# Fitting an antibody to a glutaredoxin domain

How does an antibody hold a surface where water-shunning leucines lie among positive charges and exposed backbone? It must cover the greasy parts while leaving the polar groups with partners. That is the problem posed by this bacterial glutaredoxin domain-containing protein.

Target: MTRGVDEIYVAKGKKAVHLDLKASRPGKAELLALLLGPTGGLRAPTLRVGRTLLVGFNEEAYAKILK

Starting antibody Fv: VH: QVQLPESGPRLVKPSETLSLTCSVSGESDDDDLYQWTWIRQHPGKGLEWIGNILSDGKTYYSPSLKTRLTISIDTSKNQFYLRLNSATAADTAVYYCARMLLDTEQEGKVTLIIDVWGQGTTVTVSS VL: DIVMTQSPLSLPVTPGEPASISCRSSQSLLTSNGTNKLDWYLQKPGQSPQLLIYLASIRFSGVPDRFSGSGSGTYFTLKISRVEAEDVGVYYCMQNHQSPLTFGQGTKVEIK

Modelled complex:
């Protein structure tokens, strides 16, 4: 179900962590845990834009991906 | 083709521990991200989420059960487990293991769905 | 916890006729992205639940197009355009907007 996703931006405070899944792919549990909040639900907001996932809100990542 | 048969004792005495095993088999896409899930169905009522576990052992529990609940996983056996301490008659239910899958197929939309369920096992808590 | 309330609880239907089930949530299921975190499951007699509809309106793979979902916020509807004998069972709505995940009490659909 991440079929067709090449990269992920994960909000960490005011910064975003960029993961290039074509270059390096974390283990499944580690990757999924980045998308989950403390209660095990998806972090809000989380969006798919083309081949990119945006996890949590980060202004810089949104500006870059949603131009 | 993931299959999730549940197993364990069908009768549990009050105050004892309810213990169940989910055996995971079948093929999964390498791109699939998911949590393993326990859900129960009470007689004459409905479905209740119990908790989730990831393959690295990280857990998420229903707040109503959290103090009595342990979910664990043994990836070498392809099994995950439910332990519910201090059982009461209110714990009588059909218990399902299930898979909660991350779905990203729809543009702009990301969600978690429960796409595979086990066949269910009935546990009765009675003297 | 978000309370999910279904109506009706029992729905006798005639084969070939439409059927409609409603689900109401105690809080909005609409996310800031404009998606509704509401899913529908069918539990056929003697079987485990199976996913029909997710995100209020998207049919899961393999689900016939006679099933459709609609609604937003706190009120949602599942419709079957022409009921078939294989559609009998108990239908559940579920929200995954807020932990804990919660289900409606179920709607039993029977052929008459």
């Amino acid at each position: 179900m991440t079929r067709g996703v090449d990269e992920i931006y994960v909000a960490k405070g005011k910064k975003a962590v960029h993961l290039d899944l074509k270059a390096s792919r974390p283990g499944k549990a580690e990757l999924l845990a980045l998308l989950l909040g403390p209660t095990g639900g998806l972090r809000a907001p989380t969006l798919r834009v083309g081949r990119t996932l945006l996890v949590g809100f980060n202004e810089e990542a949104y500006a870059k991906i949603l131009k | 083709q993931v299959q999730l048969p549940e197993s364990g004792p069908r009768l549990v005495k009050p105050s004892e521990t309810l213990s169940l095993t989910c055996s995971v088999s079948g093929e999964s896409d390498d791109d699939d991200l998911y949590q393993w899930t326990w859900i129960r169905q009470h007689p004459g009522k409905g479905l209740e989420w119990i908790g989730n576990i990831l393959s690295d052992g990280k857990t998420y529990y229903s707040p109503s059960l959290k103090t009595r609940l342990t979910i664990s996983i043994d990836t070498s056996k392809n099994q995950f487990y439910l332990r519910l301490n201090s059982a009461t008659a209110a714990d009588t239910a059909v218990y399902y293991c299930a898979r909660m899958l991350l779905d990203t197929e729809q543009e702009g939309k990301v969600t978690l769905i429960i796409d595979v369920w086990g066949q269910g096992t009935t546990v009765t808590v009675s003297s | 916890d978000i309370v999910m309330t279904q109506s009706p609880l029992s729905l006798p239907v005639t084969p070939g006729e439409p059927a409609s089930i409603s689900c109401r949530s105690s809080q909005s299921l609409l996310t800031s992205n404009g998606t509704n975190k509401l899913d529908w499951y069918l539990q056929k007699p003697g079987q485990s639940p199976q996913l029909l509809i997710y995100l209020a309106s998207i049919r899961f793979s393999g689900v016939p197009d006679r099933f459709s979902g609609s609604g937003s916020g706190t009120y949602f509807t599942l419709k079957i355009s022409r009921v078939e004998a294989e559609d009998v069972g108990v239908y559940y709505c579920m929200q995954n907007h807020q932990s804990p995940l919660t289900f409606g009490q179920g709607t039993k659909v029977e052929i008459k």

All structures here are computed, and the verdicts on binding are drawn from those models rather than from measurement. Numbering is sequential along each chain. Antibody residues carry VH or VL, and all other residues are the target's.

Initially, aspartates in CDR-H1 face Arg3, Arg25 and Lys28, while VH Leu33 nestles against Leu31 and Leu32. CDR-H2 covers Ala29 and Leu36, and CDR-H3 runs alongside Thr46 to Gly50. Each round modifies the running best, which changes only when a variant beats it.

## Round 1: VH Tyr29 and Trp102

Do tyrosine in place of VH Asp29 and tryptophan in place of VH Leu102 weaken or strengthen the grip? They greatly weaken the predicted grip.

The aspartate formed a salt bridge with Arg3, and the leucine, in CDR-H3, rested against Leu35 and Leu42. Lost charge pairing or excess bulk could be responsible, but the variant yields no reliable pose to inspect.

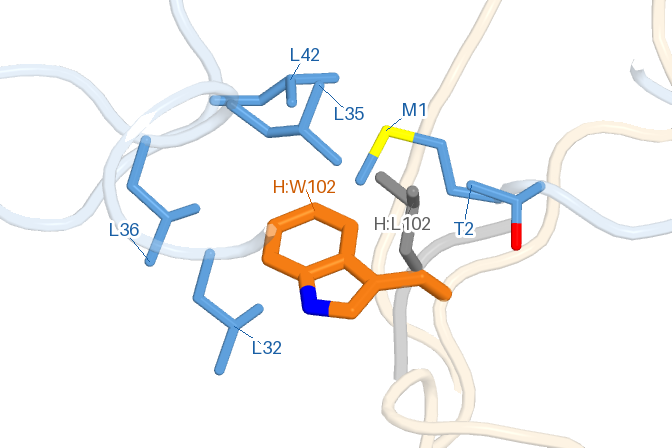
Tryptophan in place of VH Leu102 near Leu35 and Leu42, with the old side chain gray, the new one orange and target residues blue. In every panel, a dashed line is a polar contact in that particular model; only those that persist from model to model count as bonds in the text.

## Round 2: VH Leu103 and Leu105

Would leucines in place of VH Asp103 and VH Glu105 bind better or worse than the running best? Far worse, by prediction.

The aspartate had no lasting target contact, and the glutamate only grazed Arg48. No dependable pose emerges, so the cause is unclear. Perhaps these charges help CDR-H3 keep its shape.

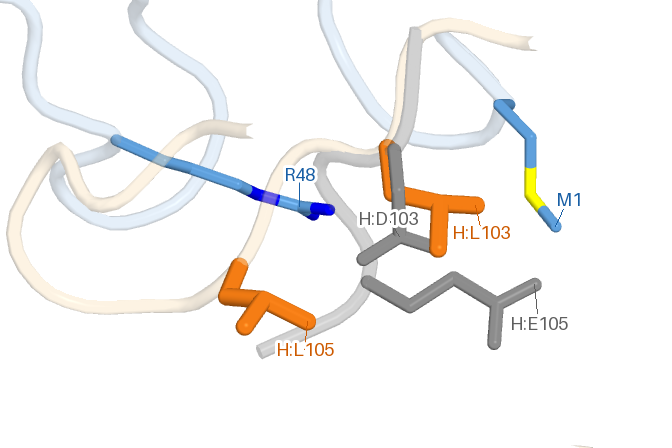
Leucines in place of VH Asp103 and VH Glu105, laid onto the earlier pose near Met1 and Arg48.

## Round 3: VH Met35 and Asn56

Is the variant with methionine in place of VH Gln35 and asparagine in place of VH Asp56 going to bind worse? No, it is predicted to bind better, and becomes the running best.

Methionine, in CDR-H1, gives up glutamine's hydrogen bond to the Gly40 backbone but stays against Leu36. Asparagine, in CDR-H2, keeps the Ala29 contact without the charge. Either could suit these nonpolar neighbors better.

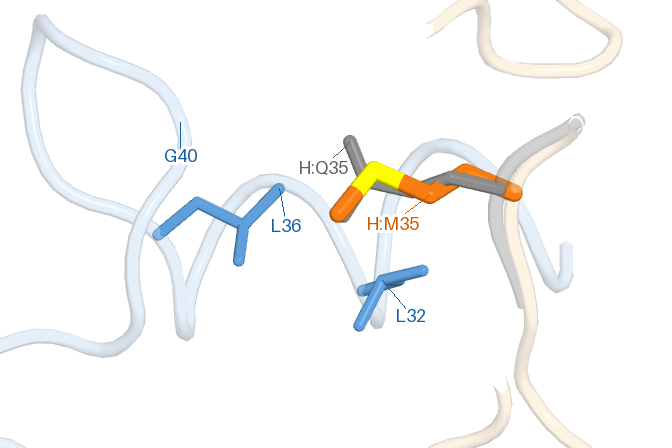
Methionine in place of VH Gln35, with Leu32, Leu36 and Gly40.

## Round 4: VH Phe60 and Tyr108

Do phenylalanine in place of VH Tyr60 and tyrosine in place of VH Gly108 loosen or tighten the hold? They tighten it in the model, and both carry forward.

In CDR-H2, the ring still covers Leu36, Pro38, Thr39 and Gly40 without its hydroxyl. In CDR-H3, the new tyrosine preserves glycine's backbone hydrogen bond with Arg48 and reaches Val49, while VH Glu107 gains a salt bridge to Arg48. The credit cannot be divided.

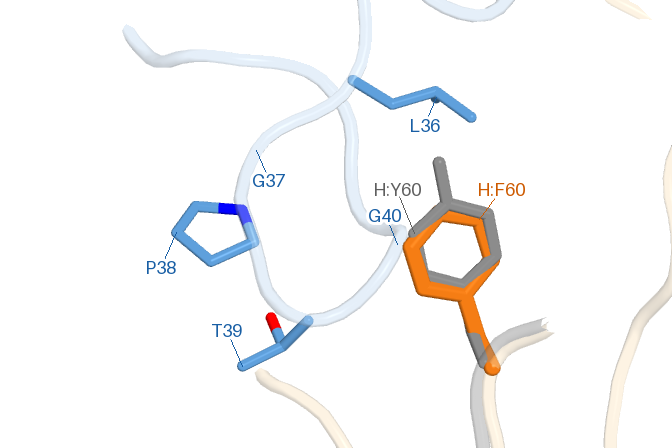
Phenylalanine in place of VH Tyr60, beside Leu36 through Gly40.

## Round 5: VH Pro30 and Arg105

Would proline in place of VH Asp30 and arginine in place of VH Glu105 bind better or worse? Neither; predicted binding is about the same.

Proline keeps the hydrogen bond to Lys28, which needs only the antibody's backbone. Arginine loses glutamate's backbone bond to Arg48, yet the result suggests that negative charge is optional here.

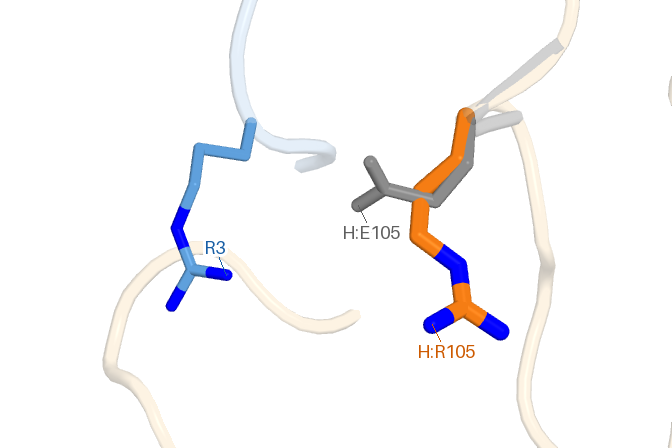
Arginine in place of VH Glu105, with Arg3.

## Round 6: VH Asp104 and VL Asp33

Will aspartates in place of VH Thr104 and VL Asn33 make binding worse? No, it is expected to be about equal.

VH Asp104 trades hydrogen bonds with Met1 and Arg48 for a salt bridge to Arg48, while VH Glu107 loses its own. Arg48 may simply be swapping partners. VL Asp33, in CDR-L1, keeps the bond to Thr46's backbone and adds contact with Pro45.

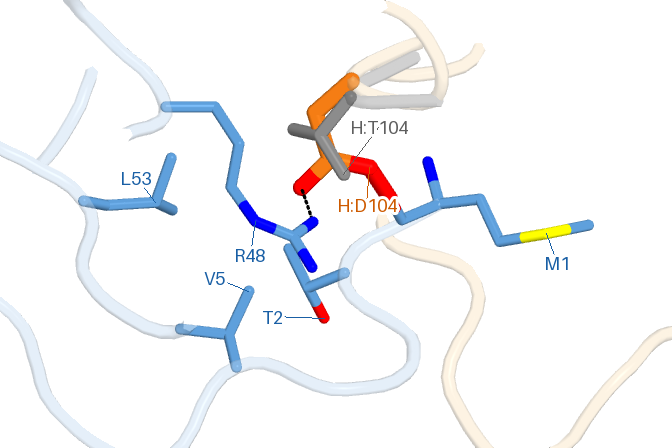
Aspartate in place of VH Thr104, near Met1, Arg48 and Leu53.

## Round 7: VH Asp104 and VL Ser31

Do aspartate in place of VH Thr104 and serine in place of VL Thr31 weaken or strengthen the grip? Neither, the computed grip is essentially unchanged.

Again the aspartate takes over the Arg48 salt bridge from VH Glu107 and loses the hydrogen bond to Met1. The CDR-L1 position has no persistent target contact with either side chain.

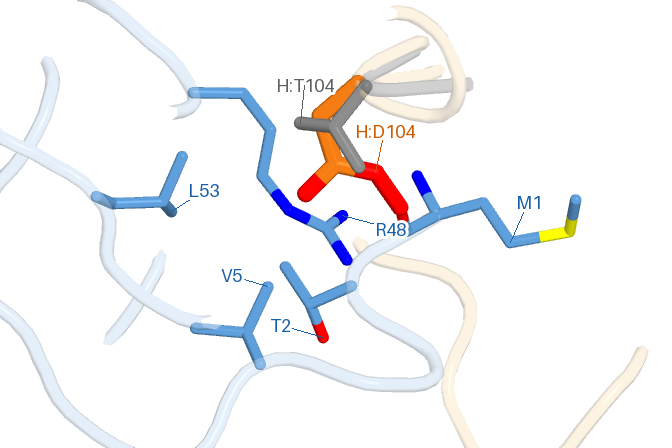
Aspartate in place of VH Thr104, with Met1, Thr2 and Arg48.

## Round 8: VH Asp104 and VL Val29

Would aspartate in place of VH Thr104 and valine in place of VL Leu29 bind better or worse? Worse than the running best, the model predicts.

The same salt bridge swap occurs, and VH Asp31 loses a backbone bond with Thr2. Since the aspartate was tolerated before, suspicion falls on valine. Neither it nor leucine holds the target, so any effect is probably indirect, perhaps through the shape of CDR-L1.

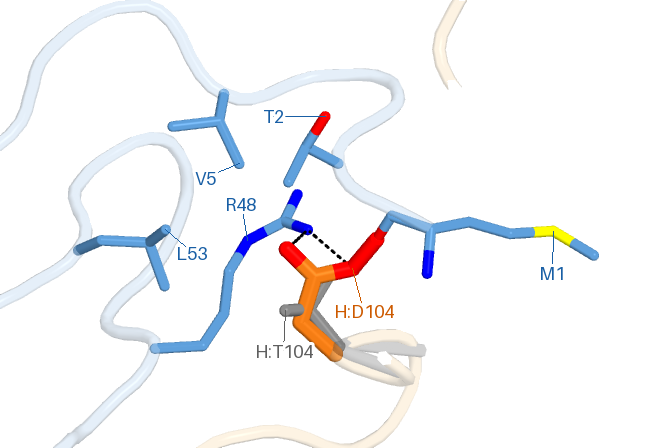
Aspartate in place of VH Thr104, with Val5, Arg48 and Leu53.

## Round 9: VH His106 and VL Asp33

Will histidine in place of VH Gln106 and aspartate in place of VL Asn33 bind worse? No, better by prediction, making this the running best.

Histidine, in CDR-H3, only brushes Arg48, as glutamine did. The aspartate keeps its bond to Thr46's backbone and adds Pro45 and Leu47 contacts. That closer fit may help, but it brought no net gain alongside VH Asp104, so neither replacement earns sole credit.

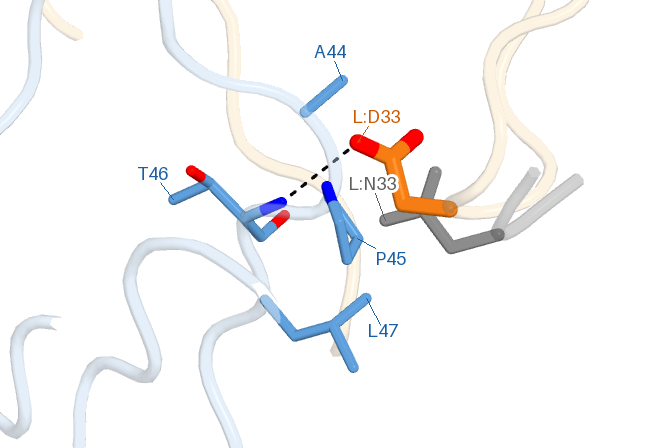
Aspartate in place of VL Asn33, beside Ala44 through Leu47.

## Round 10: VH Tyr60 and Glu102

Do tyrosine in place of VH Phe60 and glutamate in place of VH Leu102 loosen or tighten the hold? They loosen the modelled hold sharply.

Tyrosine touches the same residues as phenylalanine and was present in earlier designs, making glutamate the likelier cause. It gains a hydrogen bond to Met1's backbone but puts a charge against Leu35, where shedding water is probably costly.

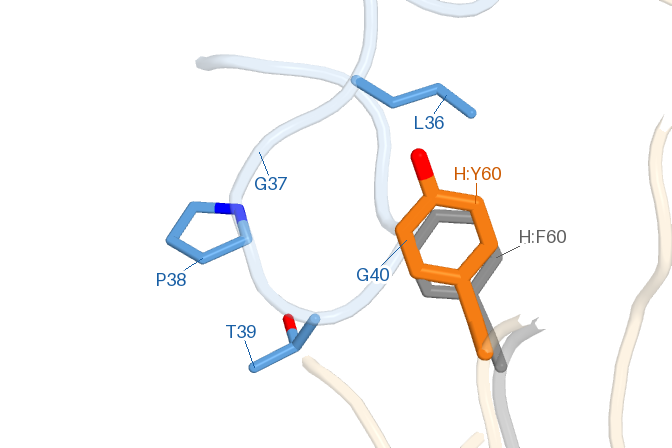
Tyrosine in place of VH Phe60, beside Leu36 through Gly40.

## Round 11: VH Thr32 and VL Asn99

Would threonine in place of VH Asp32 and asparagine in place of VL Ser99 bind better or worse? About the same, as computed.

Threonine retains the backbone bond to Lys28, and asparagine, in CDR-L3, turns a glancing touch into a hydrogen bond with Thr39's backbone. VH Asp30 gains a salt bridge to Lys28 as VH Asp29 loses Arg3, so gains and losses may cancel.

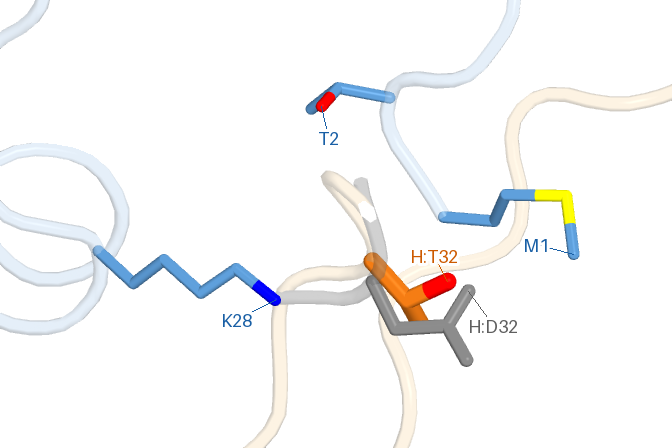
Threonine in place of VH Asp32, with Met1, Thr2 and Lys28.

## Round 12: VH Pro111 and Tyr112

Will proline in place of VH Thr111 and tyrosine in place of VH Leu112 bind worse? Yes, predicted binding is worse.

Tyrosine keeps leucine's Leu42 contact, reaches Leu36 and Gly41, and bonds to Gly40's backbone. However, proline loses threonine's faint touch on Leu42, and VH Val110 leaves Arg48. Either the larger ring or the rigid proline may strain CDR-H3.

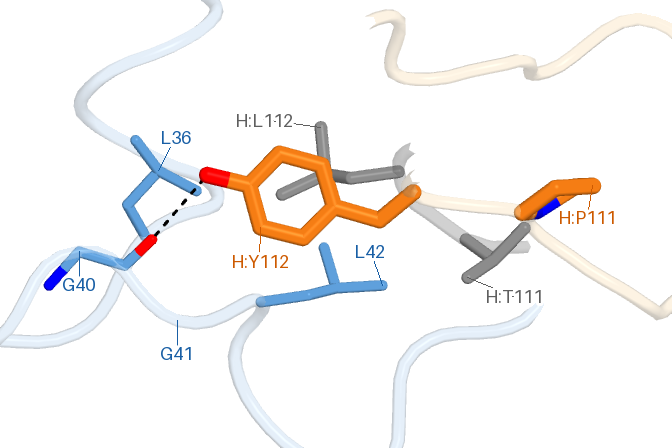
Tyrosine in place of VH Leu112 and proline in place of VH Thr111, with Leu36, Gly40 and Leu42.

## Round 13: VH Glu30 and VL Ser31

Do glutamate in place of VH Asp30 and serine in place of VL Thr31 weaken or strengthen the grip? Neither, the predicted grip hardly moves.

Glutamate preserves both the charge and the backbone bond to Lys28. Serine skims Ala44 just as threonine did.

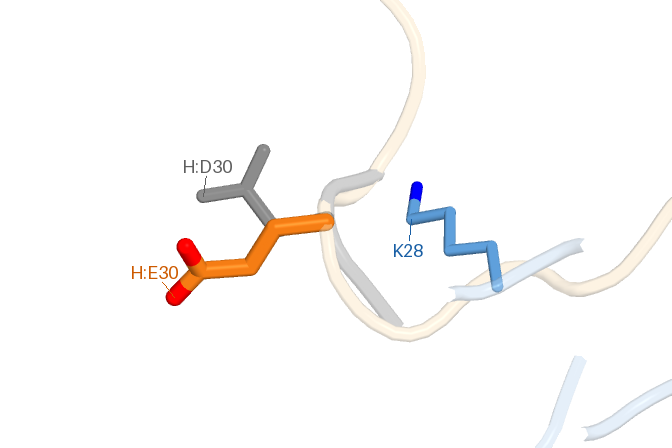
Glutamate in place of VH Asp30, beside Lys28.

## Round 14: VH Tyr30 and Gln107

Would tyrosine in place of VH Asp30 and glutamine in place of VH Glu107 bind better or worse? Neither; the model puts them about level.

Tyrosine keeps the backbone bond to Lys28 and leans on Arg25. Glutamine bonds to Gly50's backbone as glutamate did, a job that apparently needs no charge.

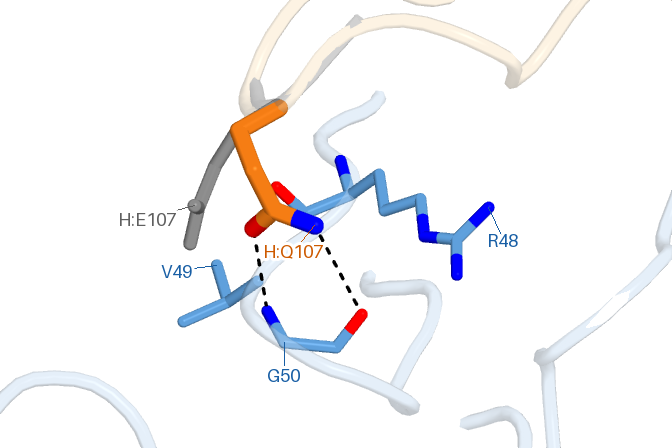
Glutamine in place of VH Glu107, with Arg48, Val49 and Gly50.

## Round 15: VH Glu30 and VL Asn35

Will glutamate in place of VH Asp30 and asparagine in place of VL Thr35 bind worse? No, about equally, by prediction.

The backbone bond to Lys28 survives again. In CDR-L1, neither threonine nor asparagine settles against the target, so there is little to gain or lose.

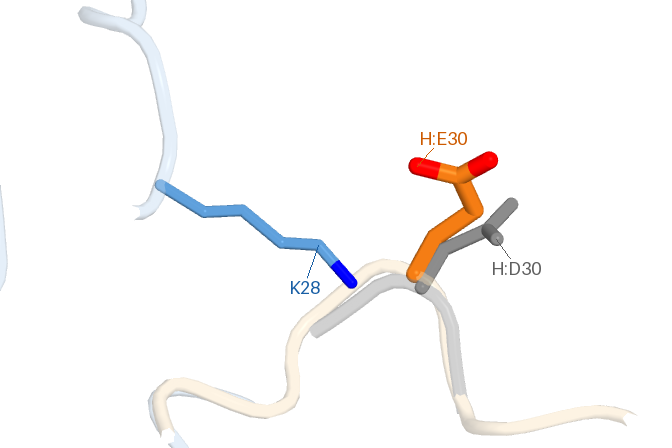
Glutamate in place of VH Asp30, with Lys28.

## Round 16: VH Tyr54 and Leu60

Do tyrosine in place of VH Leu54 and leucine in place of VH Phe60 loosen or tighten the hold? The expected hold is far looser.

Tyrosine reaches Leu32 but abandons Ala29 and Ala33, while the new leucine loses the ring's contacts with Leu36 and Pro38. VH Leu33 and VH Leu112 also lose leucine partners. Rearranging bulk in CDR-H2 seems to spoil the fit more widely.

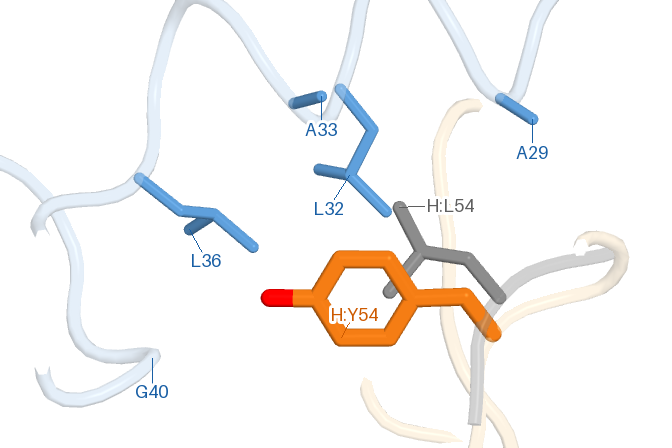
Tyrosine in place of VH Leu54, with Ala29, Leu32, Ala33 and Leu36.

## Round 17: VH Ile55 and Leu108

Would isoleucine in place of VH Ser55 and leucine in place of VH Tyr108 bind better or worse? Much the same, the prediction says.

Isoleucine presses on Ala29, which serine only grazed, but VH Leu54 lets go of it. The new leucine loses Val49 yet keeps the backbone bond with Arg48, suggesting that the ring is dispensable.

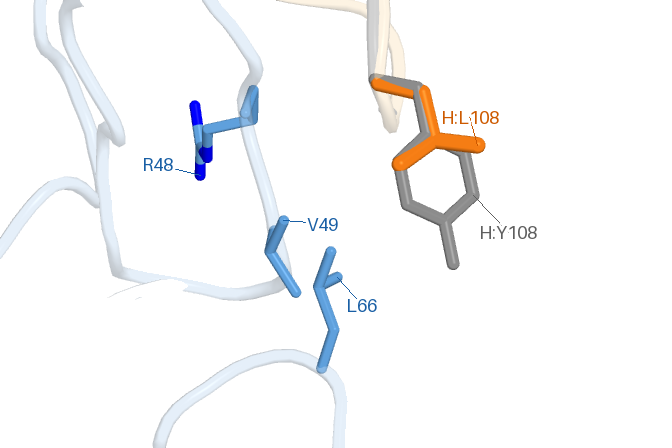
Leucine in place of VH Tyr108, with Arg48, Val49 and Leu66.

## What this target wants

The best design comes from round 9, with a confidently modelled interface and far better predicted binding than the start. It carries VH Met35, Asn56, Phe60, His106 and Tyr108, plus VL Asp33.

Final antibody: VH: QVQLPESGPRLVKPSETLSLTCSVSGESDDDDLYMWTWIRQHPGKGLEWIGNILSNGKTFYSPSLKTRLTISIDTSKNQFYLRLNSATAADTAVYYCARMLLDTEHEYKVTLIIDVWGQGTTVTVSS VL: DIVMTQSPLSLPVTPGEPASISCRSSQSLLTSDGTNKLDWYLQKPGQSPQLLIYLASIRFSGVPDRFSGSGSGTYFTLKISRVEAEDVGVYYCMQNHQSPLTFGQGTKVEIK

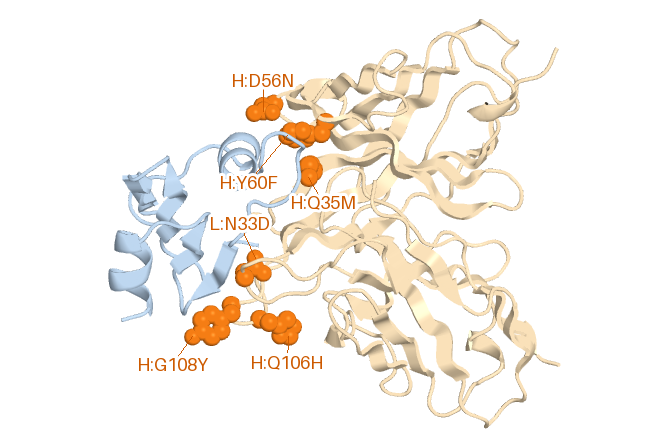
The final complex, with the target pale blue, the antibody pale orange and changed side chains as orange spheres.

The predictions favor a fitted nonpolar core. VH Leu33, Met35, Leu54 and Leu102 cover the surface from Leu31 to Leu36, an aromatic ring at VH 60 spans Leu36 to Gly40, and VH Val110 and Leu112 meet Leu42.

Around that core, they favor an acidic CDR-H1 facing Arg3 and Arg25, and hydrogen bonding from VH 104, VH 107 and VL 33 to target backbone. VH 30, 32 and 108 bond through their own backbones and tolerate different side chains.

Although paired replacements leave individual blame uncertain, the predictions argue against charge or great bulk at VH 102, rearranging bulk at VH 54 and 60, and combining VH Pro111 with Tyr112. They also discourage leucines at both VH 103 and 105, or shortening VL Leu29, even though these positions make little direct contact.